The site on this target, a STAS/SEC14 domain-containing protein, mixes two kinds of chemistry. Aromatic rings, prolines and a leucine lie on a mostly helical surface among polar and charged side chains. A binder has to cover the greasy parts without cutting polar groups off from water or other partners.

Target sequence: MSASQKQVELGFVNLSFYKDHVISSIKEGSVIELEEINALLNECKKFFGDKPHIYISIRKNNYNVNPLMYSLLNDYKALKGIAIVTGKPQTLSTAIFESKFAHLPFKVFVNLEEAKLWVKNAI

Starting design, a three-helix minibinder of 82 residues: SEELRKKALRLAKELLYIAERLKAVARGVIDYSGEINFTKALIKIIENVDLSDKKLEHIIKALEELIPEKSEQLAEIEAANQ

A model of the two together, with the target as the first chain:
Amino acid sequence: MSASQKQVELGFVNLSFYKDHVISSIKEGSVIELEEINALLNECKKFFGDKPHIYISIRKNNYNVNPLMYSLLNDYKALKGIAIVTGKPQTLSTAIFESKFAHLPFKVFVNLEEAKLWVKNAI
Amino acid sequence: SEELRKKALRLAKELLYIAERLKAVARGVIDYSGEINFTKALIKIIENVDLSDKKLEHIIKALEELIPEKSEQLAEIEAANQ
Repeated sequence: MSASQKQVELGFVNLSFYKDHVISSIKEGSVIELEEINALLNECKKFFGDKPHIYISIRKNNYNVNPLMYSLLNDYKALKGIAIVTGKPQTLSTAIFESKFAHLPFKVFVNLEEAKLWVKNAI
Repeated sequence: SEELRKKALRLAKELLYIAERLKAVARGVIDYSGEINFTKALIKIIENVDLSDKKLEHIIKALEELIPEKSEQLAEIEAANQ
């Protein structure tokens, strides 16, 4: 896969945009509230418009996810799935628990390459 | 509706209780802190954010799936401790 088409830094997160997915890396210790969630969504809507895409979250860092994030992502029609990439057992367990609150395809992977393959097969 | 909000809150508090009990009986072998923190945040949202009925129904469905799963896990650990 080629290099990203665009990178955006919002202070709490780095977003790398590709044709059919965005890779999100949230800063350690971040608390993701409504303001942060809306900023993320606005950037995705600016880049993708109505184009189908996958959101990939790299969870190398410890941060708290506000459940409202999944409620808002469930309403986002252009978003076709969520991938969580983590090798840490605690982060994996929490992501699986959180997946019950997502109403779109939600998968957890131990590496980014498997997540990228899923994007190619899902869209 | 206020009925859906009350139901969601009751179920979220029930799940929190189960998660806290899982933490206690696991004696640190399994880390339930992520589930506990997520559930605490969810309770705050149900209490403080005006959620649509559609969103409340989604939350309720997730809670109704998780509660029996976690209750069974708790019963299994408690039985194994005897």

All structures and binding effects here are computed, and none is measured. Residues belong to the binder unless marked as the target's. Each step is made on, and compared with, the working design, meaning the best so far.

## Step 1: positions 35 and 38

With p.Glu35Leu and p.Phe38Leu in helix 2, computed binding drops sharply. Beforehand, Glu35 rests against target Phe97, and Phe38 sits among target Pro67, Tyr70, Phe97, Glu98 and Phe101. The variant cannot be placed reliably, so its contacts are unknown. The starting design stays.

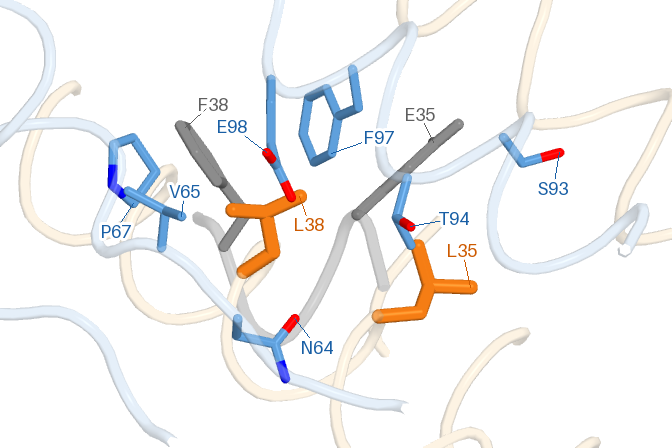
The swaps p.Phe38Leu and p.Glu35Leu, old side chains gray and new ones orange, with target residues including Pro67, Ser93 and Phe97 in blue. Dashes in these pictures mark polar contacts in a single prediction; the text follows the consensus of the predictions, so the two can differ.

## Step 2: positions 66 and 69

In helix 3, p.Leu66Glu and p.Glu69Arg give a poorer predicted binder. Leu66 covers target Phe97, Lys100 and Phe101, whereas Glu66 keeps only the first. Arg69 hydrogen-bonds to the backbone of target Ser93, but the binder shifts and Lys55 loses its salt bridge to target Asp75. A carboxylate probably suits the aromatic patch badly. Neither swap is kept.

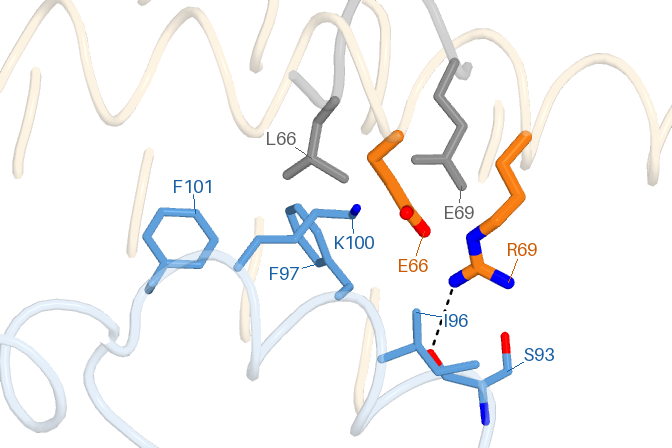
The swaps p.Leu66Glu and p.Glu69Arg with target Ser93, Ile96, Phe97, Lys100 and Phe101.

## Step 3: positions 29 and 31

The loop swaps p.Val29Glu and p.Asp31Thr leave computed binding about level. Position 29 has no lasting partner either way. Position 31 trades target Gln90 for target Ser93, and Ile30 takes over the vacated contact, which may even things out. The working design is unchanged.

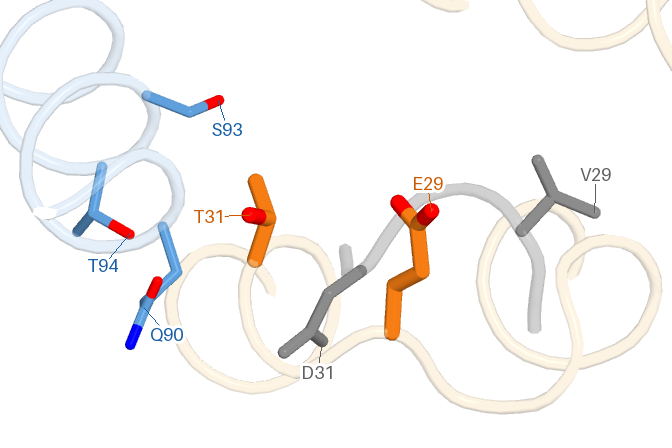
The swaps p.Asp31Thr and p.Val29Glu with target Gln90, Ser93 and Thr94.

## Step 4: positions 55 and 70

After p.Lys55Glu and p.Lys70Tyr in helix 3, the modelled interaction gets stronger. Position 55 gives up its salt bridge to target Asp75 and hydrogen-bonds to target Ser71. The binder's new Tyr70 lies against target Phe97, as the lysine did, but its ring may fit better. Elsewhere, Val29 reaches target Pro89, while Ile30 touches target Ser93 and Glu35 hydrogen-bonds to it. Their separate effects are unknown, and both swaps carry forward.

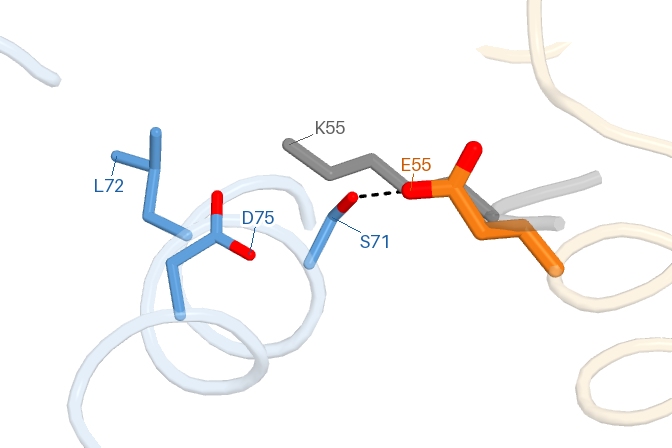
The swap p.Lys55Glu with target Ser71, Leu72 and Asp75.

## Step 5: positions 49 and 63

Together, p.Val49Ile and p.Leu63Glu are predicted to impair binding. In a loop, Ile49 gains a contact with target Leu68. In helix 3, Glu63 still meets target Phe101, but putting a charge against that ring probably costs more than the loop gains. Both swaps are dropped.

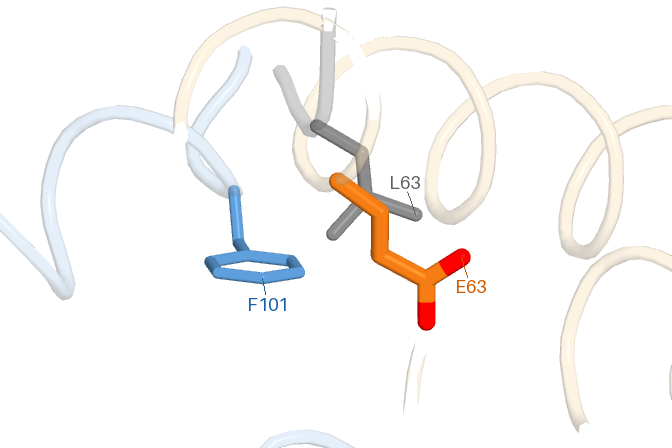
The swap p.Leu63Glu beside target Phe101.

## Step 6: positions 15 and 70

The variant with p.Leu15Phe and p.Tyr70Lys is expected to be a much weaker binder. From helix 1, Phe15 keeps the leucine's contact with target Phe97. Lys70 loses hold of that ring, and Val29 and Ile30 leave target Pro89 and Ser93. This suggests the tyrosine matters, though the bulkier Phe15 may also disturb the fit. Neither is retained.

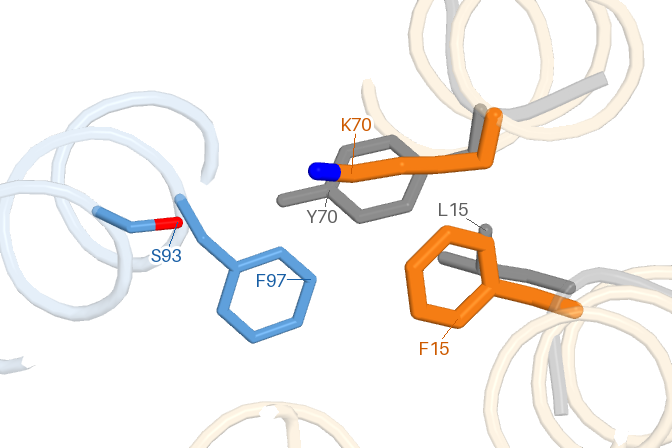
The swaps p.Leu15Phe and p.Tyr70Lys with target Ser93 and Phe97.

## Step 7: positions 35 and 41

Combining p.Glu35Leu and p.Ala41Leu in helix 2 makes the modelled interaction far weaker. Leu35 stays against target Phe97 but cannot hydrogen-bond to target Ser93. Ala41 fits against target Pro67, whereas Leu41 only grazes it and Phe38 loses it, perhaps because the larger side chain wedges the surfaces apart. The pair is discarded.

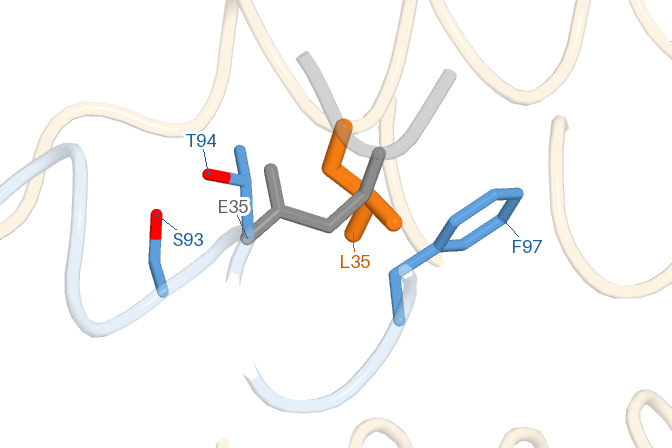
The swap p.Glu35Leu with target Ser93, Thr94 and Phe97.

## Step 8: positions 69 and 70

With p.Glu69Arg and p.Tyr70Phe, computed binding goes down. Arg69 replaces a negative charge near target Lys100 with a positive one. Phe70 keeps the contact with target Phe97, but Glu35 loses its hydrogen bond. Repulsion is a plausible cause, although the missing hydroxyl could contribute. Glu69 and Tyr70 stay.

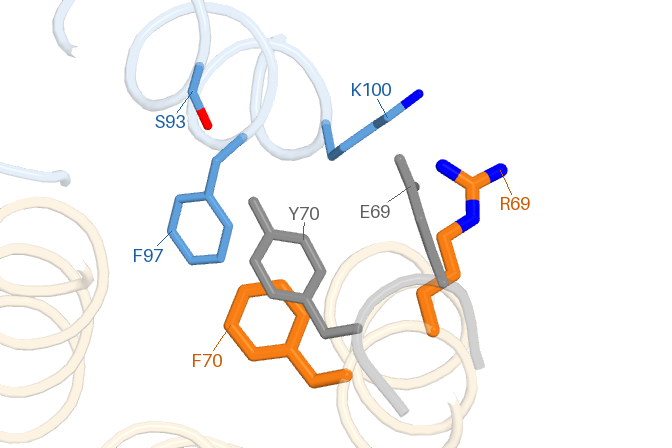
The swaps p.Tyr70Phe and p.Glu69Arg with target Ser93, Phe97 and Lys100.

## Step 9: positions 35 and 63

The swaps p.Glu35Asp and p.Leu63Phe yield a far poorer predicted binder. Asp35 keeps the charge but loses the hydrogen bond to target Ser93, presumably because it is a carbon shorter. Phe63 meets target Phe101 as leucine does, so the contacts say little about its share. Both are set aside.

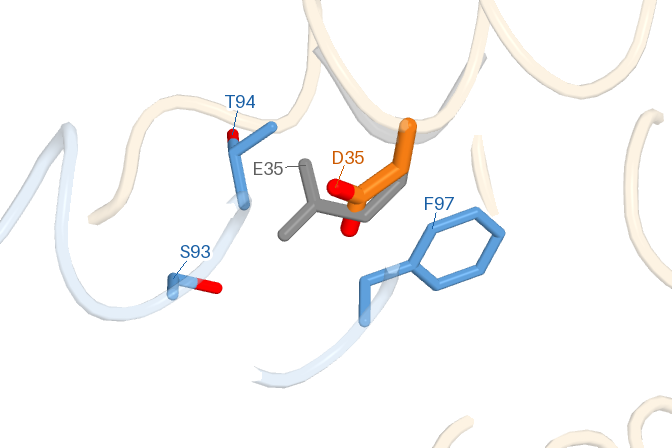
The swap p.Glu35Asp with target Ser93, Thr94 and Phe97.

## Step 10: positions 29 and 35

Pairing p.Val29Ile with p.Glu35Asp is predicted to impair binding severely. In the working design, Val29 touches target Pro89 and Glu35 bonds to target Ser93. No trustworthy complex emerges for the variant, but the repeat of Asp35 makes it the likelier cause. Nothing carries forward.

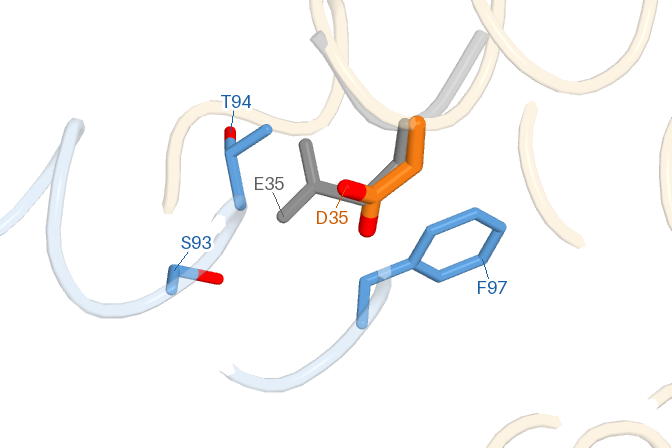
The swap p.Glu35Asp near target Ser93, Thr94 and Phe97.

## Step 11: positions 45 and 80

Introducing p.Ile45Val and p.Ala80Glu gives a better predicted binder. In helix 2, Ile45 presses on target Pro67 and Leu68, which the smaller Val45 only brushes. Meanwhile Val49 reaches target Leu68, Ile30 adds target Pro89 and Glu55 settles against target Ser71. The trim may let the binder seat more closely. Position 80, in helix 3, has no lasting target contact, though an indirect effect is possible. Both swaps join the working design.

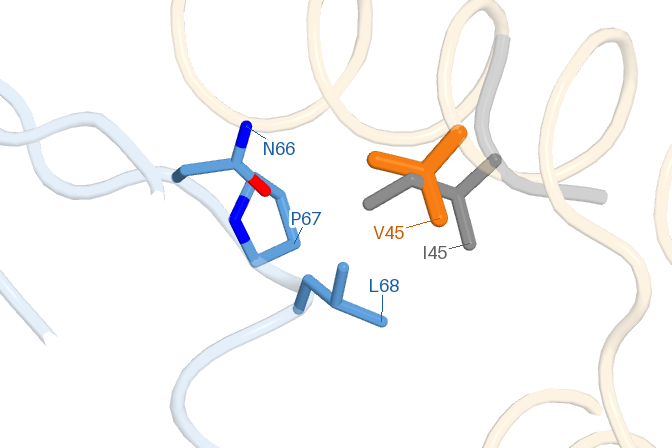
The swap p.Ile45Val with target Asn66, Pro67 and Leu68.

## Step 12: positions 63 and 70

After p.Leu63Phe and p.Tyr70Val, the modelled interaction gets much weaker. Phe63 remains on target Phe101, but Val70 seems too short to reach target Phe97, and Val29 and Ile30 lose contacts. New hydrogen bonds from His58 to the target backbone do not make up the difference. The swaps are dropped.

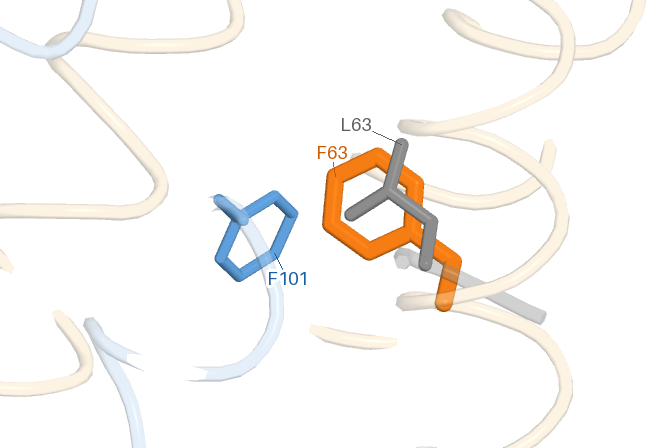
The swap p.Leu63Phe beside target Phe101.

## Step 13: positions 35 and 37

With p.Glu35Leu and p.Asn37Val, the design is expected to be a far weaker binder. Val37, in helix 2, makes firmer contact with target Asn64 than the asparagine does. Leu35 again keeps target Phe97 while losing the bond to target Ser93, suggesting that nonpolar contact alone is insufficient here. Neither is kept.

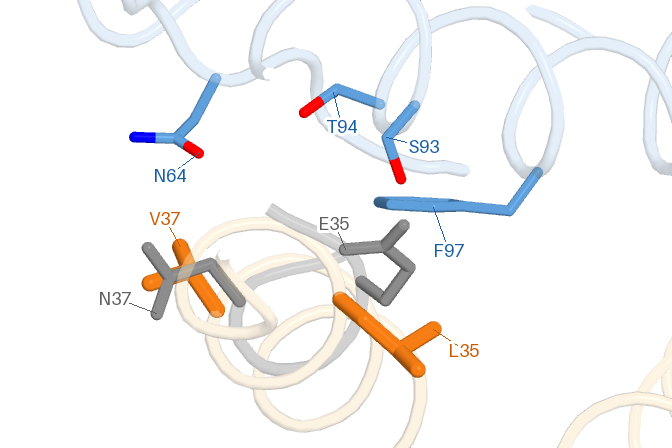
The swaps p.Glu35Leu and p.Asn37Val with target Asn64, Ser93, Thr94 and Phe97.

## Step 14: positions 15 and 66

The swaps p.Leu15Ser and p.Leu66Pro send computed binding steeply down. Both leucines lean on target Phe97. Ser15 hardly reaches it, Pro66 has no stable target partner, and the binder shifts. Proline, lacking a backbone NH, probably also distorts helix 3. The leucines stay.

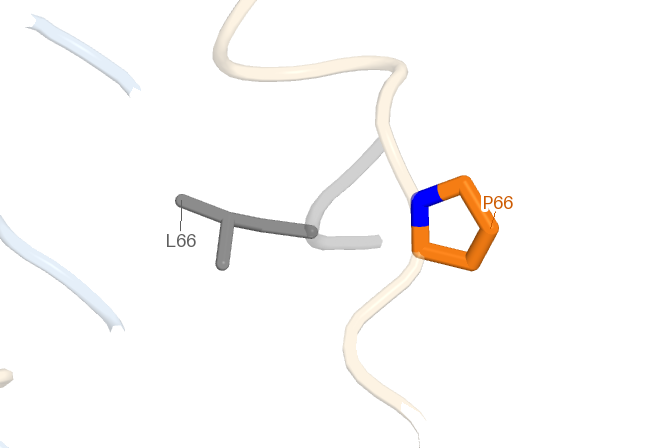
The swap p.Leu66Pro, with the old binder overlaid on the new pose and no target residue near enough to draw.

## Step 15: positions 30 and 59

Making p.Ile30Val and p.Ile59Glu weakens the modelled interaction. Ile30 spans target Pro89, Gln90 and Ser93, and the shorter Val30 holds none of them. Position 59, in helix 3, only skims the target either way. Lost loop packing is the more visible explanation, though the new charge may matter too. Both are discarded.

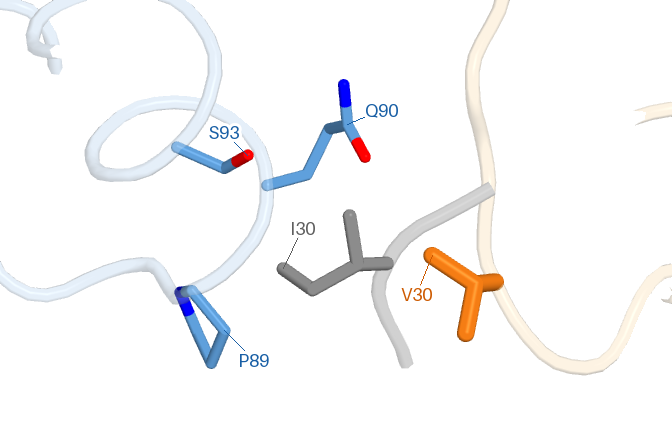
The swap p.Ile30Val with target Pro89, Gln90 and Ser93.

## Step 16: positions 30 and 38

The design carrying p.Ile30Ala and p.Phe38Tyr is a poorer predicted binder. Tyr38 retains all of the phenylalanine's partners, while Ala30, like valine, loses the isoleucine's. That points to reach at position 30, without clearing the added hydroxyl. The working design stands.

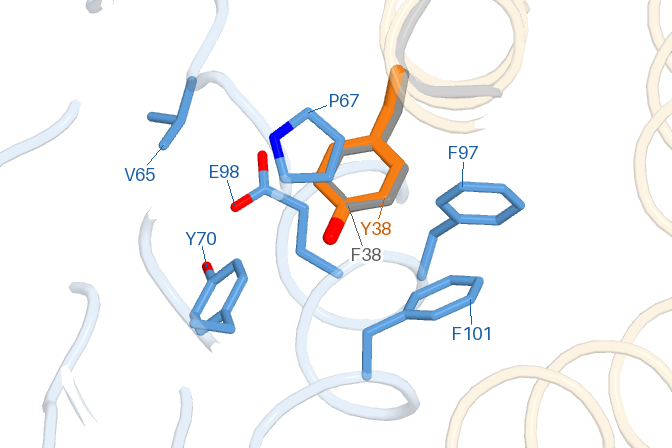
The swap p.Phe38Tyr with target Pro67, Tyr70, Phe97, Glu98 and Phe101.

## Step 17: positions 35 and 66

Together, p.Glu35Asp and p.Leu66Phe are predicted to impair binding greatly. They alter the partner of target Ser93 and the leucine covering target Phe97, Lys100 and Phe101. The resulting complex is too uncertain to read. Since Asp35 accompanies large losses elsewhere, little can be concluded about Phe66. Neither carries forward.

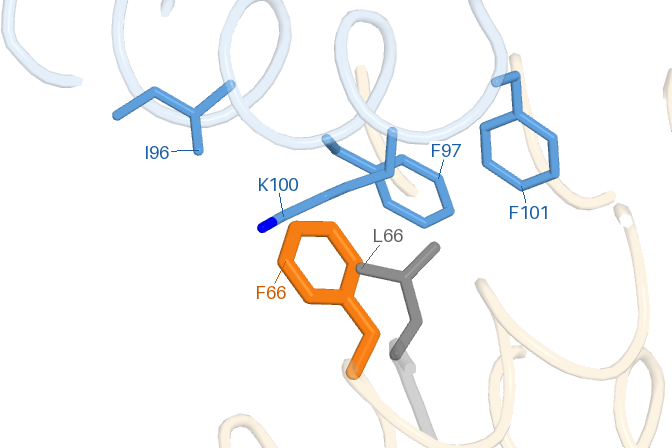
The swap p.Leu66Phe with target Ile96, Phe97, Lys100 and Phe101.

## Step 18: positions 38 and 69

With p.Phe38Leu and p.Glu69Gln, computed binding falls a long way. Leu38 touches target Val65, Pro67 and Phe97 but gives up target Tyr70, Glu98 and Phe101. Gln69, like the glutamate, only brushes target Lys100, so the missing ring is the likelier cause. The pair is dropped.

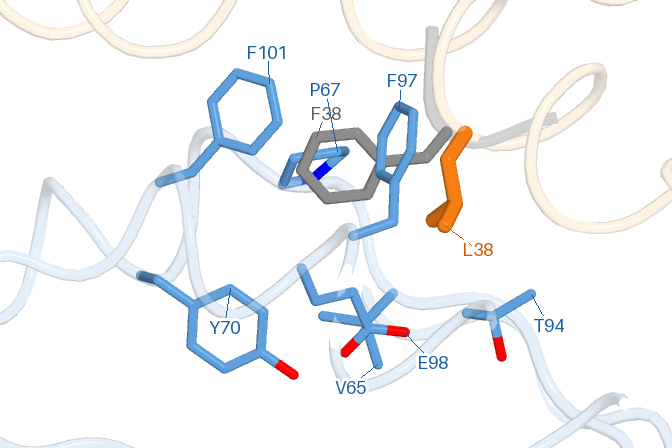
The swap p.Phe38Leu with target Val65, Pro67, Tyr70, Phe97 and Phe101.

## Step 19: positions 38 and 39

The neighbouring swaps p.Phe38Met and p.Thr39Ser make a much poorer predicted binder. Met38 contacts target Pro67, Thr94 and Phe97 but loses the same partners as leucine. Position 39 stays at the fringe of target Phe97. A flexible chain apparently cannot fill the space that a flat ring does. Neither swap is kept.

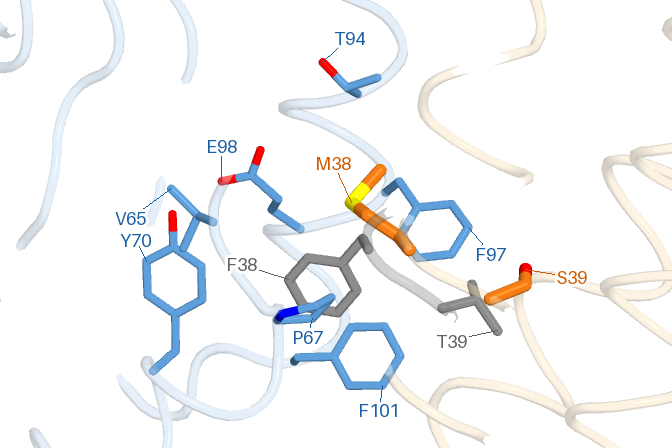
The swaps p.Phe38Met and p.Thr39Ser with target Pro67, Tyr70, Thr94, Phe97 and Phe101.

## The final design

The best design is that of step 11, carrying p.Ile45Val, p.Lys55Glu, p.Lys70Tyr and p.Ala80Glu. It is expected to be a much stronger binder than the start, and its interface is predicted with confidence.

Final sequence: SEELRKKALRLAKELLYIAERLKAVARGVIDYSGEINFTKALIKVIENVDLSDKELEHIIKALEELIPEYSEQLAEIEAENQ

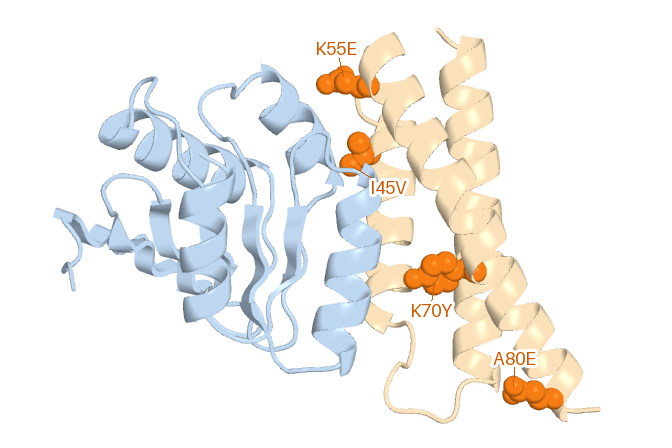
The whole final complex, target pale blue and binder pale orange, with side chains that differ from the start as orange spheres.

## What this target wants

Because the swaps come in pairs, preferences at single positions are inferences. The predictions favor a nonpolar cover over target Phe97 and Phe101. At its centre is an aromatic ring, Phe38, which also reaches target Pro67 and Tyr70. Binder residues Leu15, Leu42, Ala62, Leu63, Leu66 and Tyr70 complete it. Beside target Pro67, the small Ala41 and Val45 appear to suit.

Around this core, the predictions favor Glu35, long and polar enough to bond to target Ser93, and Ile30, large enough to span target Pro89, Gln90 and Ser93. Glu55 meets target Ser71, and His58 hydrogen-bonds to target His103.

They argue against aspartate or leucine at binder position 35, a nonaromatic residue at 38 or 70, a smaller one at 30 and extra bulk at 41. Also disfavored are carboxylates at 63 or 66, phenylalanine at 63, proline within helix 3 and positive charge close to target Lys100.